Researcher: How does this antibody Fv sit on its target, the ribonuclease P protein component from Alistipes?

Target: MSQIEPATLPKSERLHSLAAVRRLFTDGDSGFVYPFRYNVFIESSTSPSVEVLFSVPKRNHKRANKRNLLRRRTKEAYRLNKSTLSAAAQAKGVSVDISFVYSTKEVLPYKTIANAVSKILAEIALRA

Starting design: VH: EVQLVESGGGLVQPGGSLRLSCAASGFTYDGYNMHWVRQAPGKGLEWLGEIVELLGIADYADSVKGRFTISADTSKNTAYLQMNSLRAEDTAVYYCARRPDEPGQRAFLYWGQGTLVTVSS VL: DIQMTQSPSSLSASVGDRVTITCRASQDISYYLAWYQQKPGKAPKLLIYSASSLESGVPSRFSGSGSGTDFTLTISSLQPEDFATYYCQQTYTTPTTFGQGTKVEIK

Predicted starting complex, target first:
């Protein structure tokens, strides 16, 4: 899998469609749990799923190695905490699109990132 | 304290151009979507478009598509509305507006004071 | 595009009256509806978001209800400062759209 990062939009690992990404940022619900701004879009689906976008804006972190580090920490936190949301989506018959946008200039440790990701996923699962 | 301040309004002839600015301050972080809304004298509110600052892409109402362009300079926390081929019906007070970052809250909590554009010969 | 229809377009009422304004969406918008108050020469002020959630600092005499396609703004006891025009807005999908407005006049 390529690790190429776009100039203005970080590489999506699961959310591929430009139309779906545009919809997520225009019609989704936004929220903030430090250090993340997040967006969520939920719709009824006969094939329930959860798809995610991880973004580390280049304007806040100009060095690619730092952006990759922060993305890896966020992705790992997501993998370890996604099961509750995945179960809720299946039970409710919905598909969920999520973006995690890292919105601080600080390079935060994994524990801080993981706590935020866990909180965001729990909040979304309650709404699903 | 969150503030939005529009500027750049004034008198312009039909067929002319004008650029409005919306300066944002008091936000804890940047990358918000900025919206433009106008109100003709004695009329209701009309959404014109939005820019998704993270993606650098904009959406427009059909009434202005092709004539108006929304852009942003995130280093200045400023959004712009470039208005071309202006017509008398574009006469209005122009507002910029933003949503808060709260789940399920999609309403425009933050508005600027508005700037008047008059298109007249 | 989703059309929002407000009713009535204007009304006159006395201080203390219960005032009800309705807004109907041309399709299901769930609870994604906002209400605004606007006084002459001023920007709109958010009153209600998500159909029924009262914005901070807004007097409790304002309330919102409804979901799907039919929504209501209620002012339980009209005050002189409530003279204004009221707008609904669907916030369900782009392009976001506003109702035509309801002008409330105090007798």
């Amino acid at each position: 899998m390529s690790q190429i990062e776009p100039a203005t939009l970080p590489k999506s690992e699961r959310l591929h469609s430009l139309a779906a990404v545009r919809r997520l940022f225009t019609d989704g619900d936004s929220g903030f749990v430090y250090p993340f701004r997040y967006n969520v879009f939920i719709e009824s689906s006969t094939s329930p799923s959860v798809e995610v976008l991880f973004s580390v804006p280049k304007r806040n972190h100009k060095r690619a190695n730092k952006r990759n580090l922060l993305r890896r920490r966020t992705k790992e936190a997501y993998r370890l905490n996604k099961s509750t949301l995945s179960a809720a989506a299946q039970a409710k018959g919905v598909s969920v699109d999520i973006s995690f946008v890292y919105s601080t200039k600080e390079v935060l440790p994994y524990k801080t990132i993981a706590n935020a990701v866990s909180k965001i996923l729990a909040e979304i699962a309650l709404r699903a | 304290e969150v503030q939005l301040v529009e500027s750049g309004g004034g008198l312009v002839q039909p067929g002319g151009s004008l650029r409005l600015s919306c300066a944002a301050s008091g936000f804890t972080y940047d990358g918000y979507n900025m919206h433009w809304v106008r109100q003709a004298p004695g009329k209701g509110l009309e959404w014109l478009g939005e820019i998704v600052e993270l993606l650098g892409i904009a959406d427009y109402a059909d009434s202005v598509k092709g004539r108006f362009t929304i852009s942003a300079d995130t280093s200045k926390n400023t959004a712009y509305l470039q208005m071309n081929s202006l017509r008398a019906e574009d006469t209005a007070v122009y507002y910029c507006a933003r949503r808060p970052d709260e789940p399920g809250q999609r309403a425009f909590l933050y508005w600027g004071q508005g700037t008047l554009v008059t298109v007249s010969s | 595009d989703i059309q929002m229809t407000q009713s009535p377009s204007s009304l006159s009422a006395s201080v203390g009256d219960r005032v009800t304004i309705t807004c109907r969406a041309s399709q299901d918008i769930s609870y994604y509806l906002a209400w605004y108050q606007q006084k002459p020469g001023k920007a709109p002020k958010l009153l209600i978001y998500s159909a029924s959630s009262l914005e901070s600092g807004v007097p409790s005499r304002f309330s919102g209800s409804g979901s799907g396609t039919d929504f209501t703004l209620t002012i339980s006891s009209l005050q002189p400062e409530d003279f204004a025009t009221y707008y609904c807005q669907q916030t369900y999908t782009t392009p976001t759209t506003f109702g035509q407005g309801t002008k409330v006049e105090i007798k």

Modeller: All structures and outcomes here are computed predictions, not measurements. Numbering runs sequentially along each chain. Heavy CDR2 covers target Arg22 and Phe25, heavy CDR1 meets target Phe32, Arg37 and Arg59, and heavy CDR3 follows target Thr26 through Gly31. Light CDR3 hydrogen-bonds to target Asp27.

Researcher: How would you classify heavy Arg106Asn with light Thr93Gln?

Modeller: Strongly affinity-reducing, by prediction. Heavy Arg106 salt-bridges target Asp29, and both original residues hydrogen-bond to target Asp27. The candidate has no reliable pose, and neither mutation can be blamed alone.

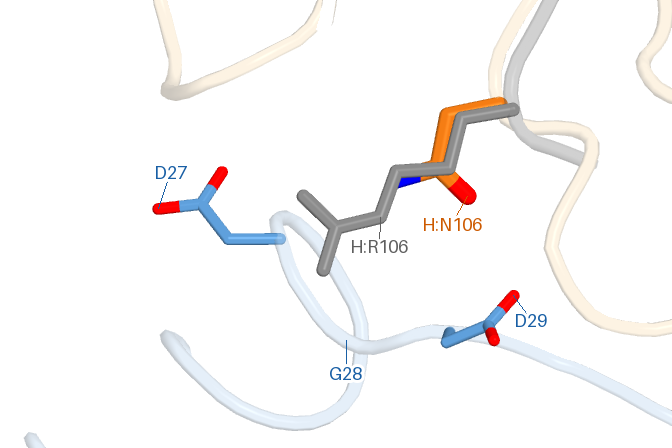
Heavy Arg106Asn near target Asp27 and Asp29, with the old side chain gray, the new orange and the target blue. Dashes in these pictures mark polar contacts in a single prediction; the description keeps to bonds found in a majority of the models.

Researcher: Verdict on heavy Tyr32Thr with heavy Asp101Ser?

Modeller: Predicted to be very detrimental. Heavy Tyr32 rests against target Arg37 while heavy Asp101 pairs with its charge. Removing both may explain why no convincing complex emerges.

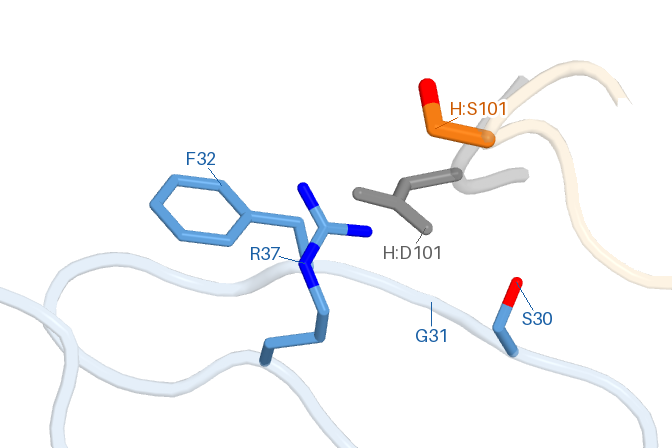
Heavy Asp101Ser beside target Ser30 and Arg37.

Researcher: How would heavy Asn33Thr change engagement?

Modeller: It greatly weakens modelled engagement. Asparagine hydrogen-bonds to the backbone of target Phe25, which threonine, probably too short, only grazes. Heavy Ala58 also loses its backbone bond to target Arg22.

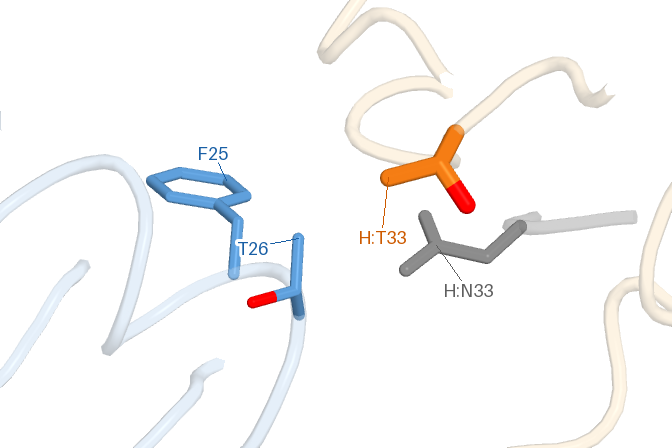
Heavy Asn33Thr beside target Phe25 and Thr26.

Researcher: Would heavy Pro103Tyr be worth keeping?

Modeller: Yes, predicted binding improves. Proline lies against target Gly31, whereas tyrosine reaches target Asp29, Tyr38, Val40, Glu123 and Arg127, and its backbone hydrogen-bonds to target Ser30 and Arg127. The large ring apparently covers unused surface. This becomes the working design.

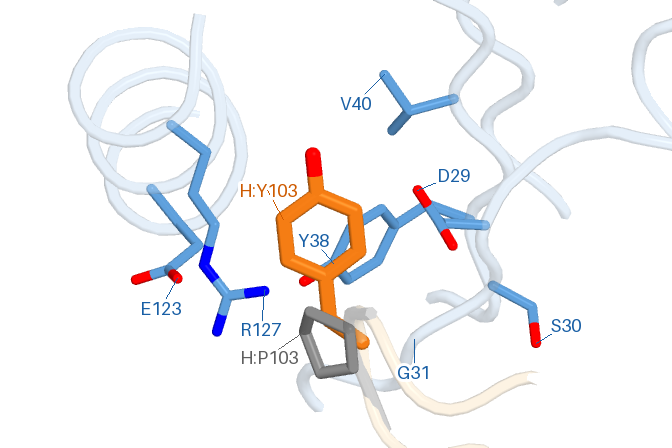
Heavy Pro103Tyr among target Tyr38, Val40, Glu123 and Arg127.

Researcher: How do heavy Leu55Gly and heavy Asp101Glu classify together?

Modeller: As sharply reducing predicted affinity, with no dependable pose. Glycine removes the side chain covering target Val21 and Phe25, while glutamate lengthens the acid paired with target Arg37. Either could be responsible.

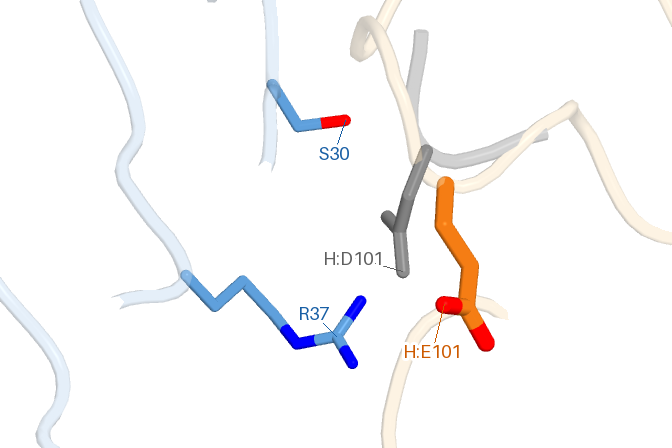
Heavy Asp101Glu, overlaid on the earlier pose, near target Ser30 and Arg37.

Researcher: Your verdict on heavy Tyr32Val?

Modeller: Very detrimental in the prediction, with the placement uncertain. The tyrosine only brushes target Arg37 in the working design, so its contacts don't explain the drop.

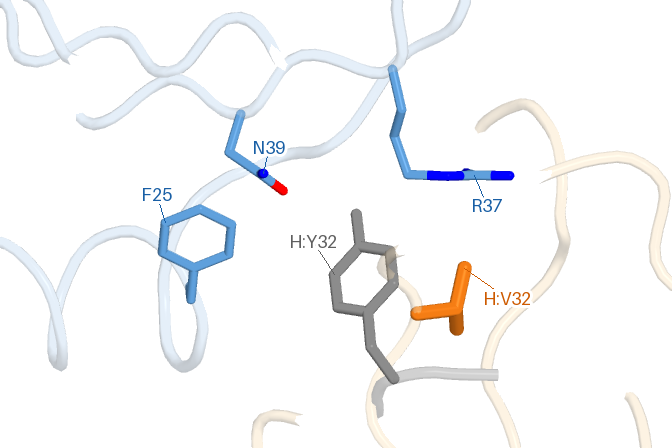
Heavy Tyr32Val near target Phe25, Arg37 and Asn39.

Researcher: What do heavy Leu55Pro, Ala58Tyr and Arg106His do to engagement?

Modeller: They weaken computed engagement severely, leaving no trustworthy pose. The original residues respectively cover target Phe25, bond through the backbone to target Arg22 and salt-bridge target Asp29. Proline may distort the loop, and mostly uncharged histidine is probably a poor substitute for arginine.

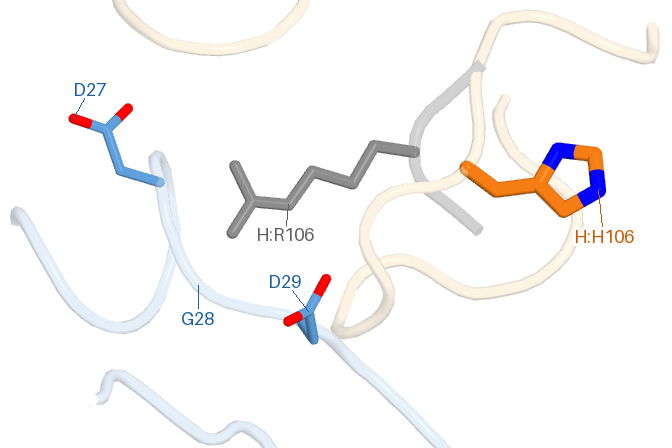
Heavy Arg106His, overlaid on the earlier pose, near target Asp27 and Asp29.

Researcher: Are heavy Asp59Tyr and Gly104Met worth adopting?

Modeller: No, predicted binding declines. Methionine presses against target Tyr38 and Arg127, where glycine offers little. But tyrosine trades the salt bridge to target Arg22 for contact with target Thr26, and heavy Ala58 also releases that arginine. The losses seem to outweigh the added packing.

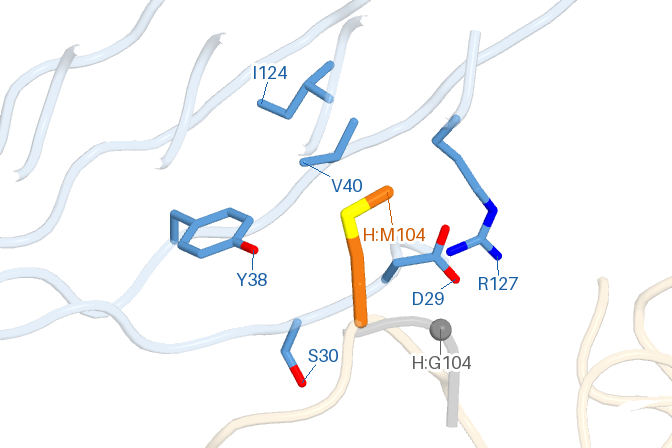
Heavy Gly104Met near target Tyr38 and Arg127.

Researcher: How would you class heavy Asp101Gln with heavy Tyr103Gln?

Modeller: Affinity-reducing, as modelled. Heavy Gln101 loses the salt bridge to target Arg37. Heavy Gln103 hydrogen-bonds to target Tyr38 but gives up much of the ring's packing. New hydrogen bonds elsewhere apparently don't compensate.

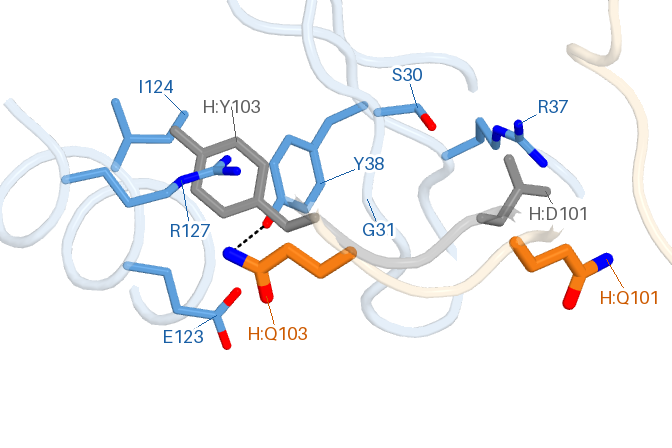
Heavy Tyr103Gln and Asp101Gln near target Arg37, Tyr38 and Arg127.

Researcher: Verdict on heavy Glu102Ile with light Thr93Lys?

Modeller: Predicted to be beneficial, and both join the working design. Isoleucine, like glutamate, only skims target Ser30, and lysine loses threonine's hydrogen bond to target Asp27. The gain may be indirect: heavy Asp101 regains its bond to target Ser30, and heavy Tyr103 reaches target Ile124. A more positive binder may also suit the acidic target Asp27 and Asp29.

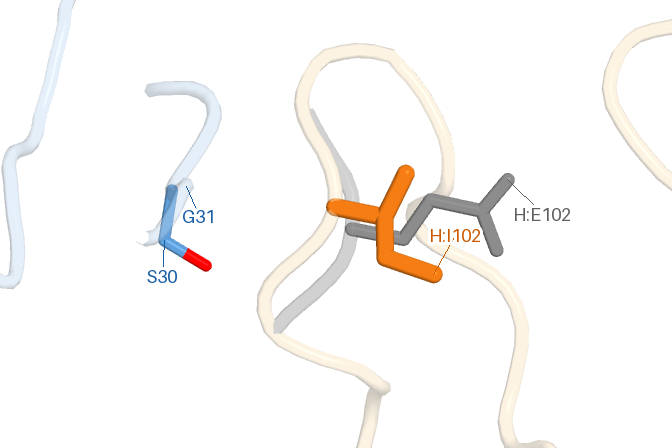
Heavy Glu102Ile beside target Ser30 and Gly31.

Researcher: How would heavy Asp30Gly affect engagement?

Modeller: It leaves predicted engagement about unchanged and isn't carried forward. The salt bridge to target Arg59 disappears, suggesting that pairing contributes little here.

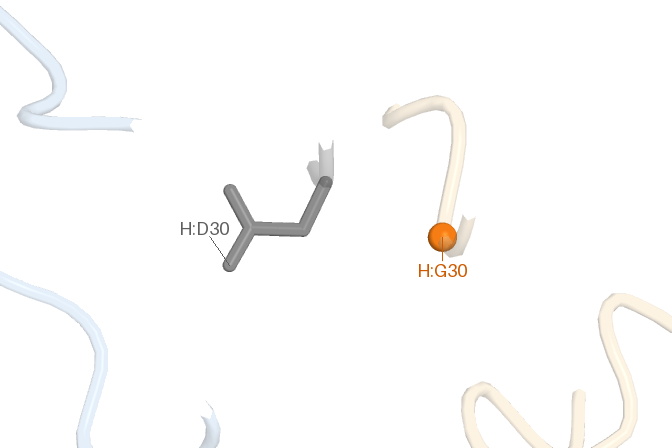
Heavy Asp30Gly, with the old binder overlaid on the new pose.

Researcher: Would you keep heavy Ile57Thr, heavy Asp101Ser and light Thr94His?

Modeller: No, expected binding declines. Heavy Thr57 scarcely reaches target Arg22, against which isoleucine rests. Heavy Ser101 loses the hydrogen bond to target Ser30 and the salt bridge to target Arg37. Light His94 keeps only the backbone bond to target Asp27. Any of these losses could contribute.

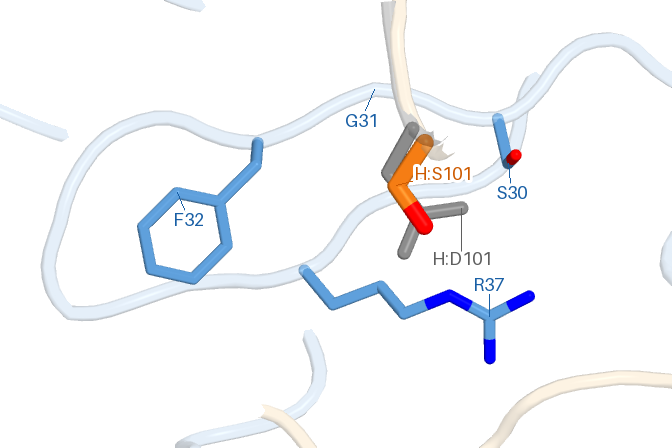
Heavy Asp101Ser near target Ser30, Phe32 and Arg37.

Researcher: Where do you class heavy Gly31Asp with heavy Arg106Tyr?

Modeller: Strongly affinity-reducing in the prediction, without a credible pose. Tyrosine cannot replace arginine's charge pairing with target Asp29, and aspartate might disturb glycine's backbone bond to target Arg37.

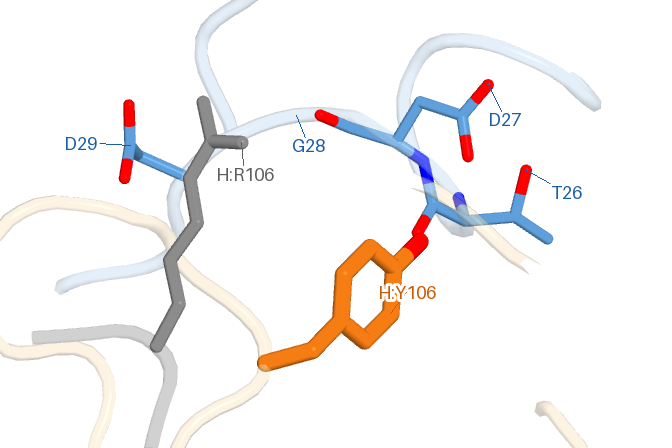
Heavy Arg106Tyr, overlaid on the earlier pose, near target Asp27 and Asp29.

Researcher: Your verdict on heavy Tyr29Arg, Gly31Asn and Leu55His?

Modeller: Beneficial as computed, so this candidate becomes the working design. Arginine keeps tyrosine's contact with target Phe32 and adds a backbone bond to target Arg37. Asparagine leans on that same target arginine, replacing glycine's backbone bond. Histidine retains target Phe25 but not target Val21.

Heavy Asp30 and heavy Tyr32 gain contacts with target Arg59, while heavy Asn33 loses its bond to target Phe25 and heavy Asp101 its salt bridge. Heavy CDR1 may simply sit better, though no single mutation can take the credit.

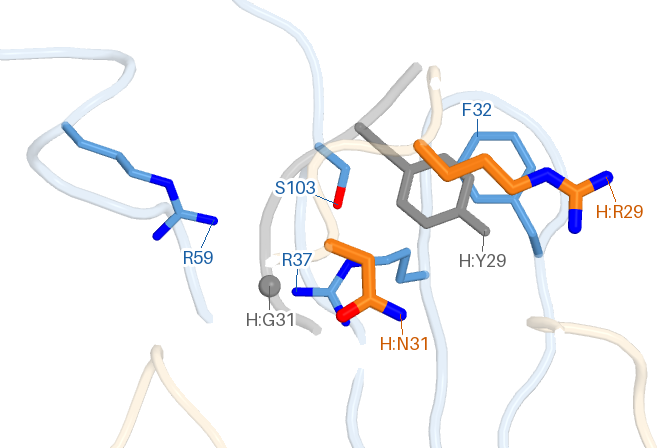
Heavy Tyr29Arg and Gly31Asn near target Phe32, Arg37 and Arg59.

Researcher: How would heavy Leu54Lys and Ile102Thr alter engagement?

Modeller: They greatly weaken modelled engagement. Leucine covers the nonpolar target Pro57 and Val101, whereas lysine lies against target Arg59, plausibly an unfavorable meeting of like charges. Threonine loses isoleucine's backbone bond to target Ser30, and heavy Glu53 loses its salt bridge to target Arg59.

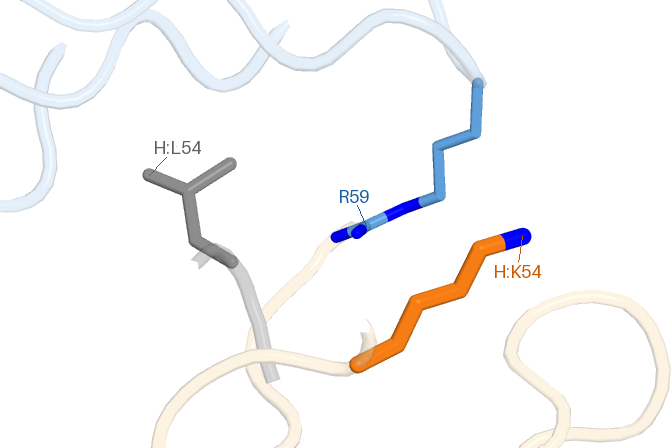
Heavy Leu54Lys near target Arg59, with the old binder overlaid on the new pose.

Researcher: Which design comes out best overall?

Modeller: The one carrying heavy Tyr29Arg, Gly31Asn, Leu55His, Glu102Ile and Pro103Tyr, plus light Thr93Lys. Its predicted binding is far better than the starting design's, and its interface is modelled with confidence.

Final design: VH: EVQLVESGGGLVQPGGSLRLSCAASGFTRDNYNMHWVRQAPGKGLEWLGEIVELHGIADYADSVKGRFTISADTSKNTAYLQMNSLRAEDTAVYYCARRPDIYGQRAFLYWGQGTLVTVSS VL: DIQMTQSPSSLSASVGDRVTITCRASQDISYYLAWYQQKPGKAPKLLIYSASSLESGVPSRFSGSGSGTDFTLTISSLQPEDFATYYCQQTYKTPTTFGQGTKVEIK

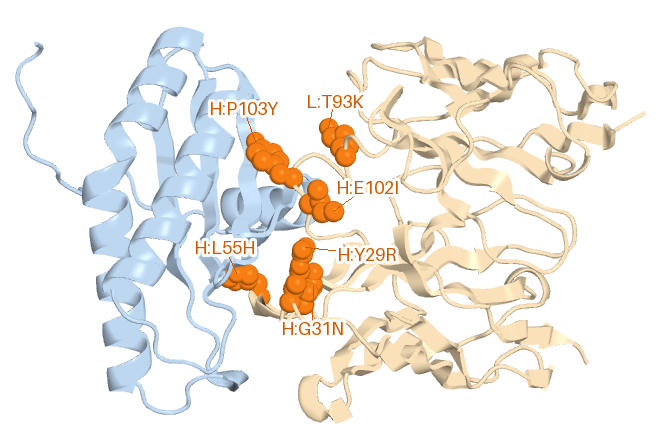
The final complex, with the target pale blue, the binder pale orange and the changed side chains as orange spheres.

Researcher: So what does this target want from a binder?

Modeller: The predictions favor a large aromatic at heavy 103, reaching target Tyr38, Val40 and Arg127; that is the only gain traced to a single mutation. Combined mutations suggest keeping complementary charges: heavy Arg106 for target Asp29, heavy Asp59 for target Arg22, and heavy Asp101 near target Ser30 and Arg37. They also point to nonpolar side chains at heavy 54 and 57, leucine or histidine at heavy 55 over target Phe25, and a hydrogen-bonding threonine at light 94 for target Asp27.

The predictions argue against valine at heavy 32 and threonine at heavy 33, each costly alone. Less certainly, they disfavor glycine or proline at heavy 55, lysine at heavy 54, and trading those complementary charges for bulk.